# Fitting a helical minibinder to RuvA

A protein surface that mixes charged and greasy side chains poses a chemical problem: a binder must cover the hydrocarbon without stranding charges away from water. Here that surface belongs to RuvA, a Holliday junction branch migration subunit from Candidatus Kerfeldbacteria, and the binder is a two-helix protein of 63 residues.

Target: MIAYIEGKIQDIDEEGVVVLINGLGYMVSVPERLTEQWQLGQDVSLHTHQHIREDALDLYGFTERSDLLFFRQLIKVSGVGTKLALAVLSQLETPVIKRAIIHGDVSVLTSISGVGKKTAERIVFDLKESIGVDAEIETGGSGEVEAVLTAIDALMSLGYNRAEAVEALQGLDADLSVEEQVRAALKKVAR

Starting binder: QSHAEILFDLRLEVAFLAIRVKQLERLARRSDGKRKRKIEKNLAYYRREFARAMAEYKRVKAQ

Modelled complex:
């Protein structure tokens, strides 16, 4: 899975960017508002969601990890696919969307092109509690020790023993989120 | 998409859901009353998602 890319912007259009990495151009769909601040030849780093289909591989990219996580929450809602979720993040700032979800403001969500009342109600219903709890976790969060213990437990849930989990987590960047730590560790154990 | 790639993606999904469940379990233990009930509702959702993802992982792994 492609989870992060870093390269130079080779091309920009309304729906995405081509990121050049060692001679390979990767087409990445991004929220349109992100491209307004980019220029050709500029260095860019993107957190990516890979959407794999039988006849296509699509990459969706975000400059902020929190936007990637929110995008993944949106696409799990019935009636919200990758295209609609990207449109949502293109038309409103993430904090505005999250506030609308927390307060149940369906009308804010229906102002988004392609989001009808039924879809907006599903978004609020499915995400209201998770978005609210995620905010509480961030404000009441523990230090890096809790993150490492959580990563060890996640690896052990997949059947790795504690020694294997600890070894796989060695040498990782201290700034990585717990999800990023687990992703890196799974790459190491998969060879 | 190869079988190995599908399995890796499923492992990621299972692990991320396990992370979320553990974070919510910790938050629930240090909460009470109405706040705890709200967290436990969200916890129940992620536990169902974890169980679904684990079952899919095991099914695909056995292929």
């Amino acid at each position: 899975m492609i989870a992060y890319i870093e390269g130079k912007i080779q091309d920009i259009d309304e729906e995405g960017v081509v990121v050049l990495i060692n001679g390979l151009g990767y087409m990445v769909s991004v929220p349109e508002r992100l491209t307004e601040q980019w220029q050709l030849g500029q260095d860019v780093s993107l957190h990516t969601h890979q959407h794999i289909r039988e006849d296509a591989l699509d990459l969706y990219g975000f400059t902020e990890r929190s936007d990637l996580l929110f995008f993944r929450q949106l696409i799990k809602v019935s009636g919200v696919g990758t295209k609609l979720a990207l449109a949502v993040l293109s038309q409103l700032e993430t904090p505005v969307i999250k506030r609308a979800i927390i307060h149940g403001d369906v009308s804010v969500l229906t102002s988004i092109s392609g989001v009808g009342k039924k879809t907006a109600e599903r978004i609020v219903f499915d995400l209201k509690e998770s978005i609210g709890v995620d905010a509480e976790i961030e404000t009441g969060g523990s230090g890096e020790v809790e993150a490492v213990l959580t990563a060890i437990d996640a690896l052990m849930s997949l059947g790795y023993n504690r020694a294997e989990a600890v070894e796989a987590l060695q040498g990782l960047d201290a700034d990585l989120s717990v999800e990023e730590q687990v992703r890196a560790a799974l790459k190491k154990v998969a060879r | 998409q190869s079988h190995a790639e599908i399995l890796f993606d499923l492992r990621l999904e299972v692990a991320f859901l396990a992370i979320r469940v553990k974070q919510l379990e910790r938050l629930a233990r240090r909460s009470d009353g109405k706040r705890k009930r709200k967290i436990e509702k969200n916890l129940a959702y992620y536990r169902r998602e974890f169980a679904r993802a684990m079952a899919e992982y095991k099914r695909v792994k056995a292929q």

Every structure and outcome here is a computer prediction, with no experiment behind it. Each candidate is built from, and compared with, the incumbent, the best design so far. Edited residues belong to the binder, and their contact partners to RuvA.

## 1. Leu12→Tyr, Arg35→Glu, Lys38→Arg, Tyr57→Phe

Leu12 rests against Arg183 and Leu186, Arg35 pairs with Glu136, Lys38 grazes Glu129, and Tyr57 meets Leu158. The candidate underperforms in silico. With no reliable placement, its contacts cannot explain why, although reversing a charge beside Glu136 could cause repulsion.

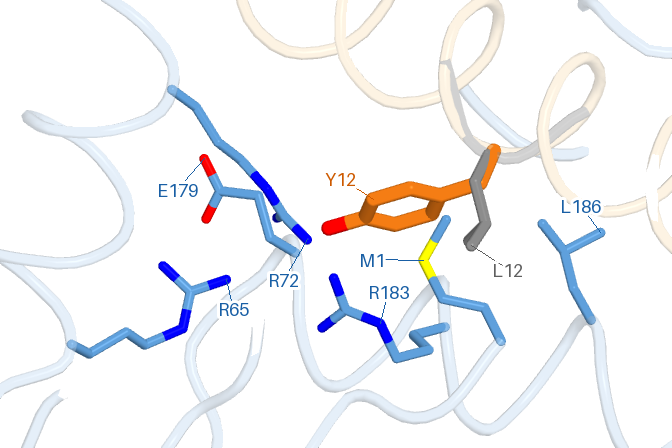
Leu12→Tyr, overlaid on the earlier pose near Arg183 and Leu186, with the old side chain gray, the new orange and target residues blue. Throughout, dashed lines are the polar contacts of just the one model drawn; the discussion ignores those that don't recur across predictions.

## 2. Asn42→His, Glu56→Tyr

On the second helix, Asn42 brushes Val133 and Glu56 has no lasting partner. The modelled interaction gets stronger, and both edits are kept. His42 lies against Ser130, Val133 and Asp134, hydrogen-bonding to Asp134 and the Ser130 backbone. Tyr56 covers RuvA's Met1 and Ala3 and hydrogen-bonds to the Met1 backbone. Either ring may help by combining surface coverage with polar bonding.

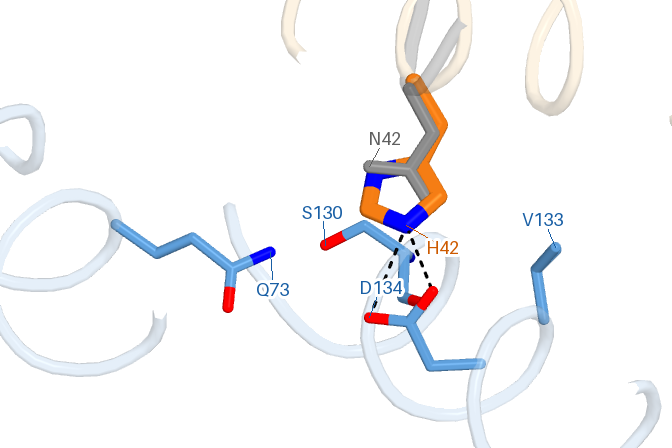
Asn42→His beside Ser130, Val133 and Asp134.

## 3. Ala18→Val, Lys22→Arg

On the first helix, Ala18 touches Ala154, while Lys22 contacts Thr150 and forms a salt bridge with Asp153. The result is a predicted gain, making this the incumbent. Val18 reaches Asp153 as well as Ala154, and Arg22 preserves the bridge. A snugger fit may outweigh the lost contact between binder Phe50 and Ser157.

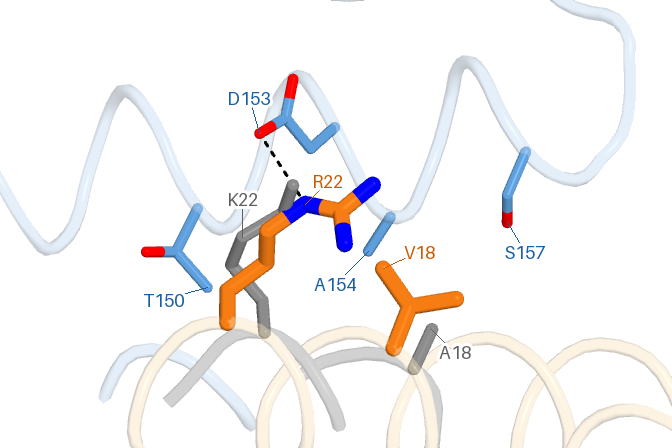
Ala18→Val and Lys22→Arg near Thr150, Asp153 and Ala154.

## 4. Ala15→Asp, Lys38→Leu

Ala15 lightly touches Ala154, Leu158 and Val182; Lys38 now bridges to Glu129. By the model, this candidate is much less likely to bind, and it has no dependable pose. Burying a carboxylate among hydrocarbons is probably costly, but leucine also gives up a salt bridge.

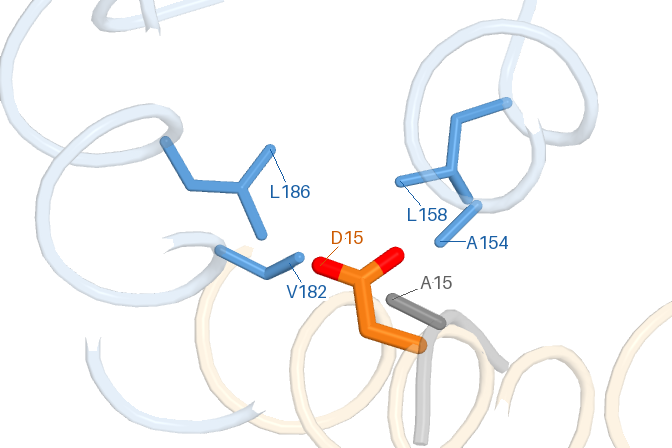
Ala15→Asp, overlaid on the earlier pose among Ala154, Leu158 and Val182.

## 5. Arg11→Lys, Glu13→Asp, Tyr45→Phe, Arg48→Glu

Arg11 lies along Leu158 and Leu186, Glu13 touches Arg65, Tyr45 touches Lys76, and Arg48 has no steady partner. The candidate outperforms in silico, so all four edits carry forward. Lys11 adds hydrogen bonds to Tyr160 and the Arg191 backbone, and Asp13 forms a salt bridge with Arg65. Phe45 settles against Leu69, Arg72, Gln73 and Lys76, whose carbon chains plausibly suit a nonpolar ring. Glu48 remains unengaged. No single edit can claim the credit.

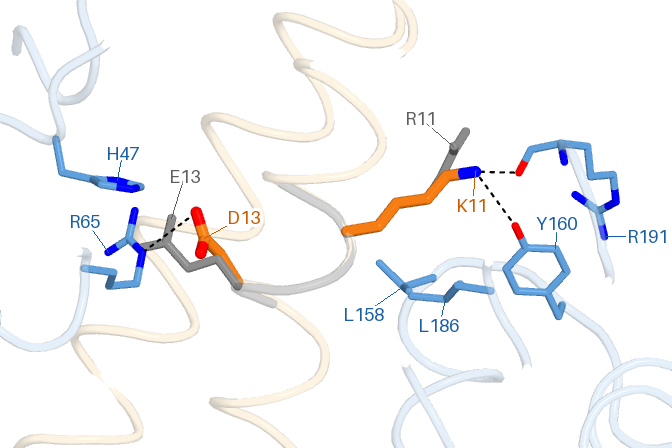
Arg11→Lys and Glu13→Asp with Arg65, Leu158, Tyr160 and Arg191.

## 6. Leu12→Ile, Ala15→Ser, Phe16→Ala, His42→Met

Leu12 contacts Arg183 and Leu186, Ala15 skims the Ala154 patch, Phe16 leans on Glu179, and His42 hydrogen-bonds to Asp134. The modelled interaction gets weaker. Ile12 keeps its partners and Ser15 makes only faint contact, while Ala16 loses Glu179 and Met42 loses Asp134. Either loss could contribute.

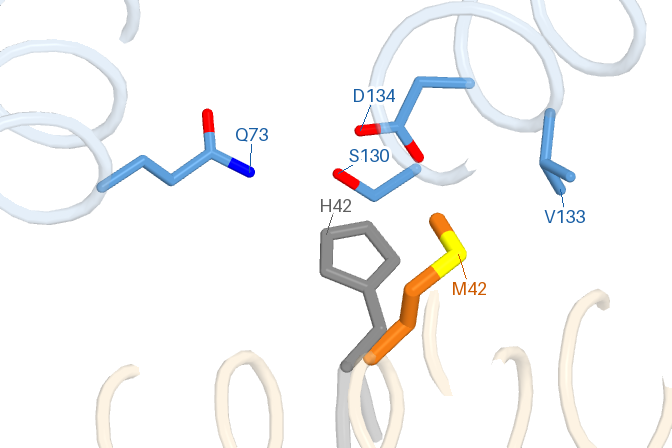
His42→Met beside Ser130, Val133 and Asp134.

## 7. Phe8→Met, Phe16→Tyr

Phe8 covers Leu186 and Lys187, and Phe16 meets Glu179. A predicted loss follows. Met8 retains only Leu186, while Tyr16 contacts Arg65 instead of Glu179. A flexible methionine may cover this patch less well than a flat ring.

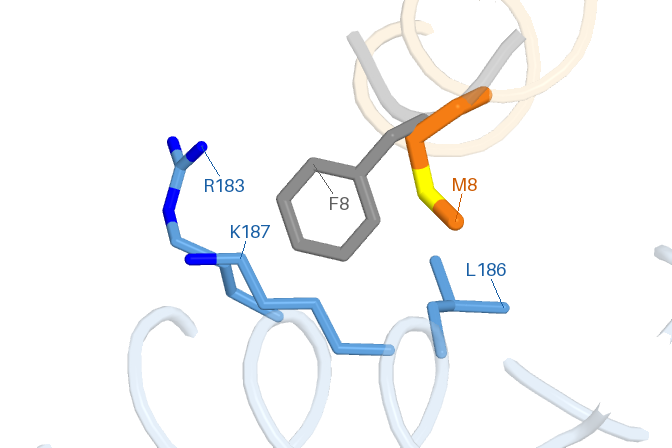
Phe8→Met near Leu186 and Lys187.

## 8. Gln1→Met, Phe16→Tyr

The binder's terminal Gln1 hydrogen-bonds to Ser45, and Phe16 rests on Glu179. The prediction is essentially unchanged, so the incumbent stays. Binder Met1 touches Glu6 and bonds to it through its own backbone, while Tyr16 keeps Glu179. Tyrosine's apparent tolerance here points to Phe8→Met as the likelier problem in candidate 7.

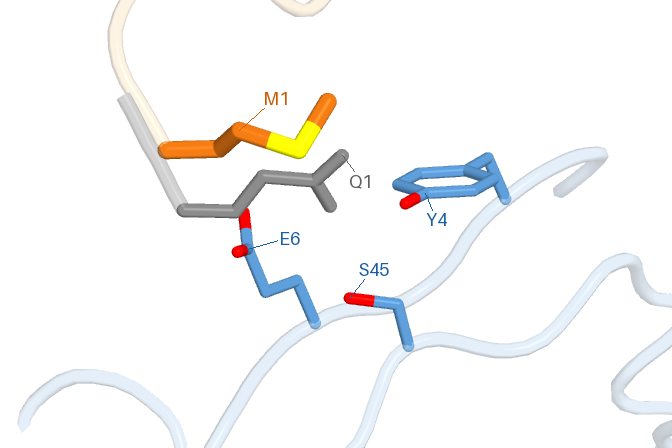
Gln1→Met near Glu6 and Ser45.

## 9. Leu24→Phe, Arg30→Tyr

Leu24 sits against Ile137, and Arg30 pairs with Glu146. The model rates this candidate less likely to bind. Phe24 moves to Ser130 and Val133, and Tyr30 finds no partner. The binder's Lys38 bridge and His42 hydrogen bond also disappear, suggesting a disturbance that new contacts elsewhere do not repay.

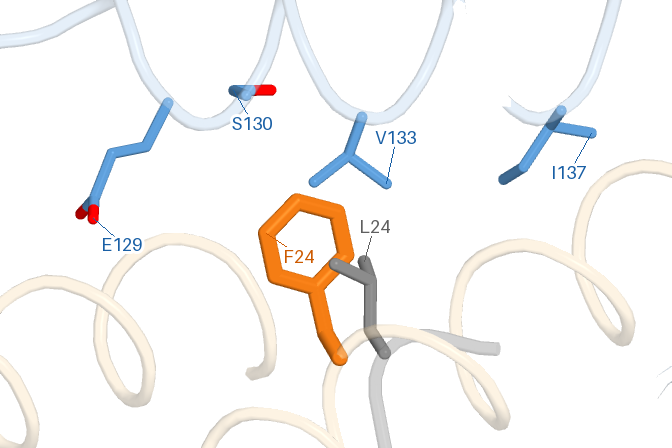
Leu24→Phe among Ser130, Val133 and Ile137.

## 10. Asp9→Glu, Phe16→Tyr

Asp9 has no consistent contact, and Phe16 touches Glu179. In silico, the candidate is about level with the incumbent, which remains. Glu9 only grazes Tyr4 and Arg183, and Tyr16 again holds Glu179. Both substitutions appear tolerated.

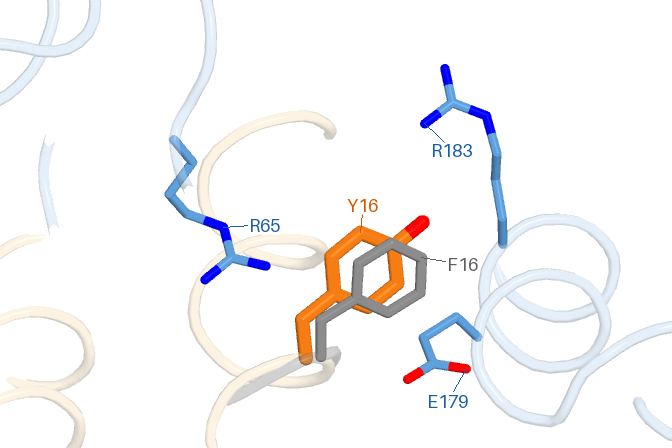
Phe16→Tyr near Arg65 and Glu179.

## 11. Val18→Trp, Arg26→His

Val18 fits against Asp153 and Ala154; Arg26 bridges to Glu146 and hydrogen-bonds to Thr150. The predicted loss is large. Trp18 extends to Ser157, but His26 loses both partners, and binder Ile19 parts from Val182. Tryptophan may be too bulky, and histidine is shorter than arginine and usually uncharged.

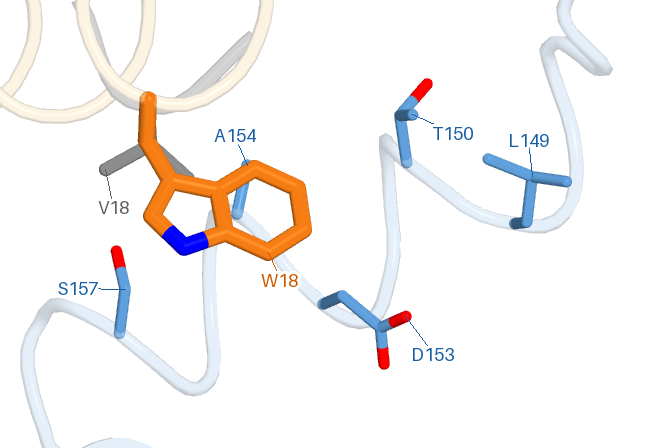
Val18→Trp beside Asp153, Ala154 and Ser157.

## 12. Arg20→Phe, Glu49→Gln

Arg20 bridges to Asp134 and Glu138 and touches Ile137. Glu49 touches Leu69 and pairs with Arg72. The modelled interaction gets far weaker. The binder shifts, leaving Phe20 against Arg99 and Gln49 unengaged. Removing complementary charges from both helices probably loosens the original placement.

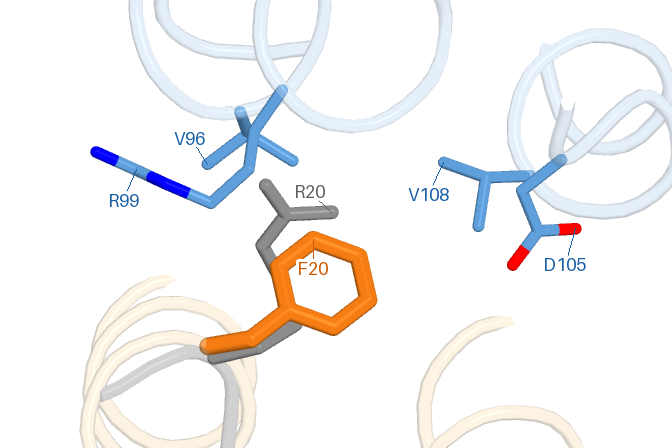
Arg20→Phe in the candidate's pose, near Val96 and Arg99.

## 13. Ile6→Val, Glu49→Met

Ile6 just reaches Glu6, while Glu49 contacts Leu69 and bridges to Arg72. This pair underperforms in silico. Val6 loses its faint contact; Met49 keeps both neighbors but cannot form the bridge. Hydrocarbon contact alone seems insufficient here, although the binder's Lys38 bridge also disappears.

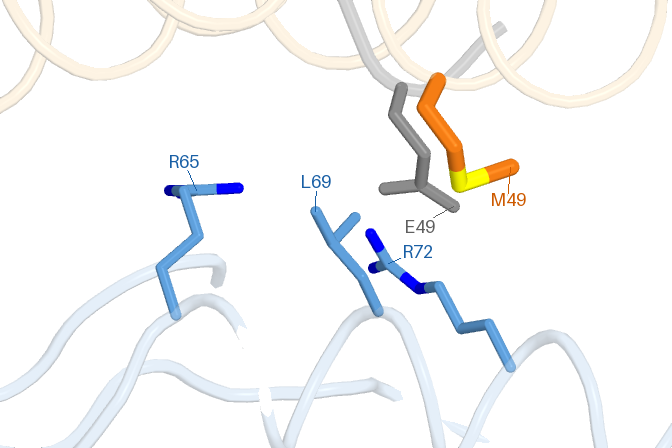
Glu49→Met beside Leu69 and Arg72.

## 14. Ala15→Gly, Leu24→Phe

Ala15 skims Ala154, Leu158 and Val182, and Leu24 meets Ile137. The outcome is a predicted loss. Gly15 brushes only Ala154, and glycine tends to destabilize helices. Phe24 again abandons Ile137 for Ser130 and Val133, making it a shared suspect with candidate 9, though it is never tested alone.

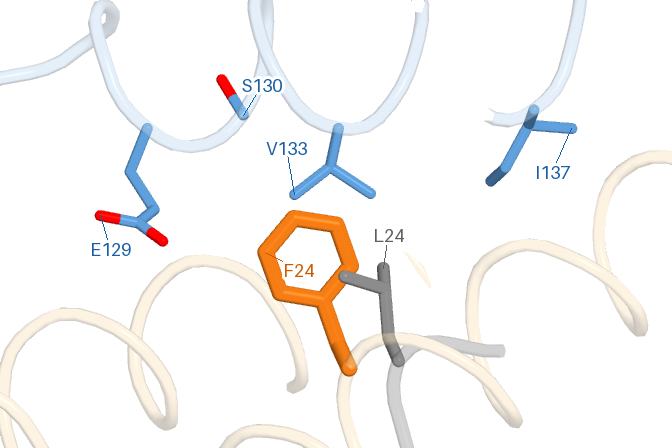
Leu24→Phe with Ser130, Val133 and Ile137.

## 15. Ala15→Leu, Arg52→Lys

Ala15 faces the nonpolar patch around Ala154, and Arg52 touches the like-charged Arg72. Binding becomes much less likely, by the model. Leu15 contacts Ala154, Leu155, Leu158, Val182 and Leu186, but binder Val18 loses Asp153. Lys52 remains near Arg72's charge. Despite its added contacts, leucine may wedge the helix out of position.

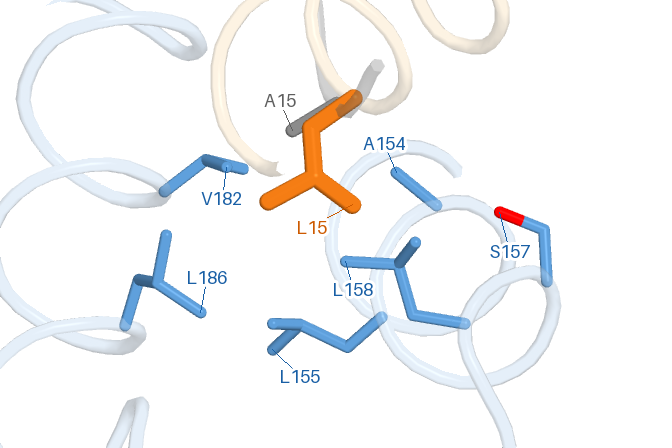
Ala15→Leu among Ala154, Leu155, Leu158, Val182 and Leu186.

## 16. Phe16→Tyr, Arg35→Phe, Glu49→Leu, Tyr57→Trp

Phe16 touches Glu179, Arg35 now pairs with Glu129, Glu49 pairs with Arg72, and Tyr57 meets Leu158. The candidate underperforms badly in silico. Tyr16 and Trp57 keep their partners, with Tyr16 adding Arg65, but Phe35 touches only Val133 and Leu49 disengages. Lost salt bridges, including binder Arg20's to Glu138, are the likeliest cause.

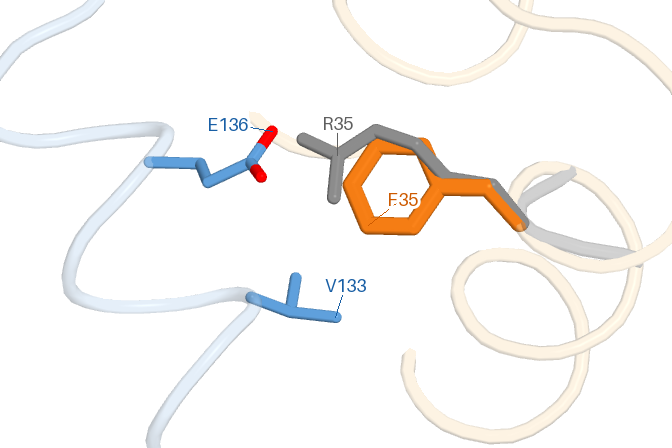
Arg35→Phe near Val133 and Glu136.

## 17. Val14→His, Phe45→Glu

Val14 rests on Leu158, and Phe45 spans Leu69, Arg72, Gln73 and Lys76. The modelled interaction weakens sharply. His14 keeps Leu158 and hydrogen-bonds to Ser157, while Glu45 bridges to Lys76. These polar bonds apparently cannot replace the ring's broad coverage, though histidine may also fit poorly.

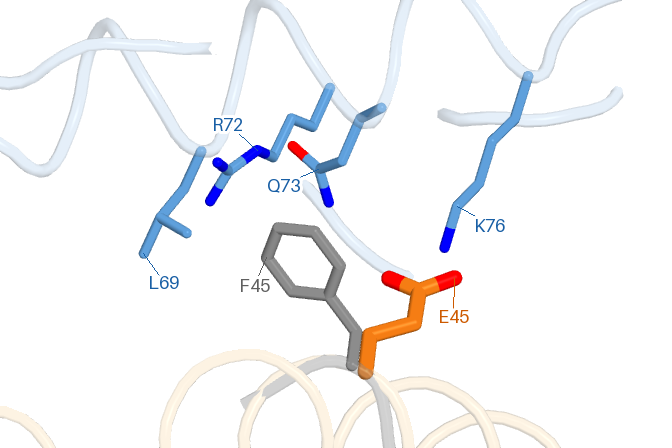
Phe45→Glu beside Leu69, Arg72, Gln73 and Lys76.

## What RuvA asks of a binder

The best design is candidate 5, which also carries the edits from candidates 2 and 3. It has a confidently modelled interface and a large predicted gain over the start.

Final binder: QSHAEILFDLKLDVAFLVIRVRQLERLARRSDGKRKRKIEKHLAFYREEFARAMAYYKRVKAQ

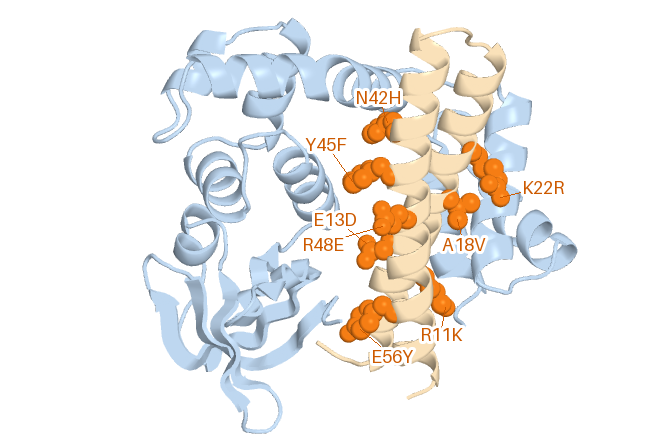
The final complex, with RuvA pale blue, the binder pale orange and side chains changed from the start as orange spheres.

On the binder's first helix, the predictions favor a nonpolar face: Phe8 and Leu12 against Leu186, Val14 against Leu158, Val18 and Ile19 against Ala154, and Leu24 against Ile137. Position 15 does best as alanine, and position 16 accepts phenylalanine or tyrosine. Around that face, Lys11 supplies hydrogen bonds, Asp13 pairs with Arg65, and arginines at 20, 22, 26 and 30 meet RuvA's acidic residues.

On the second helix, they favor positive Arg35 and Lys38 near Glu129, hydrogen-bonding His42 at Asp134, negative Glu49 at Arg72, and rings at 45 and 56.

Because the edits come in groups, these preferences are inferences. The predictions argue against extra bulk at 15, 18 and 24, charge at 15 or 45, and trading established salt bridges for hydrophobic contact.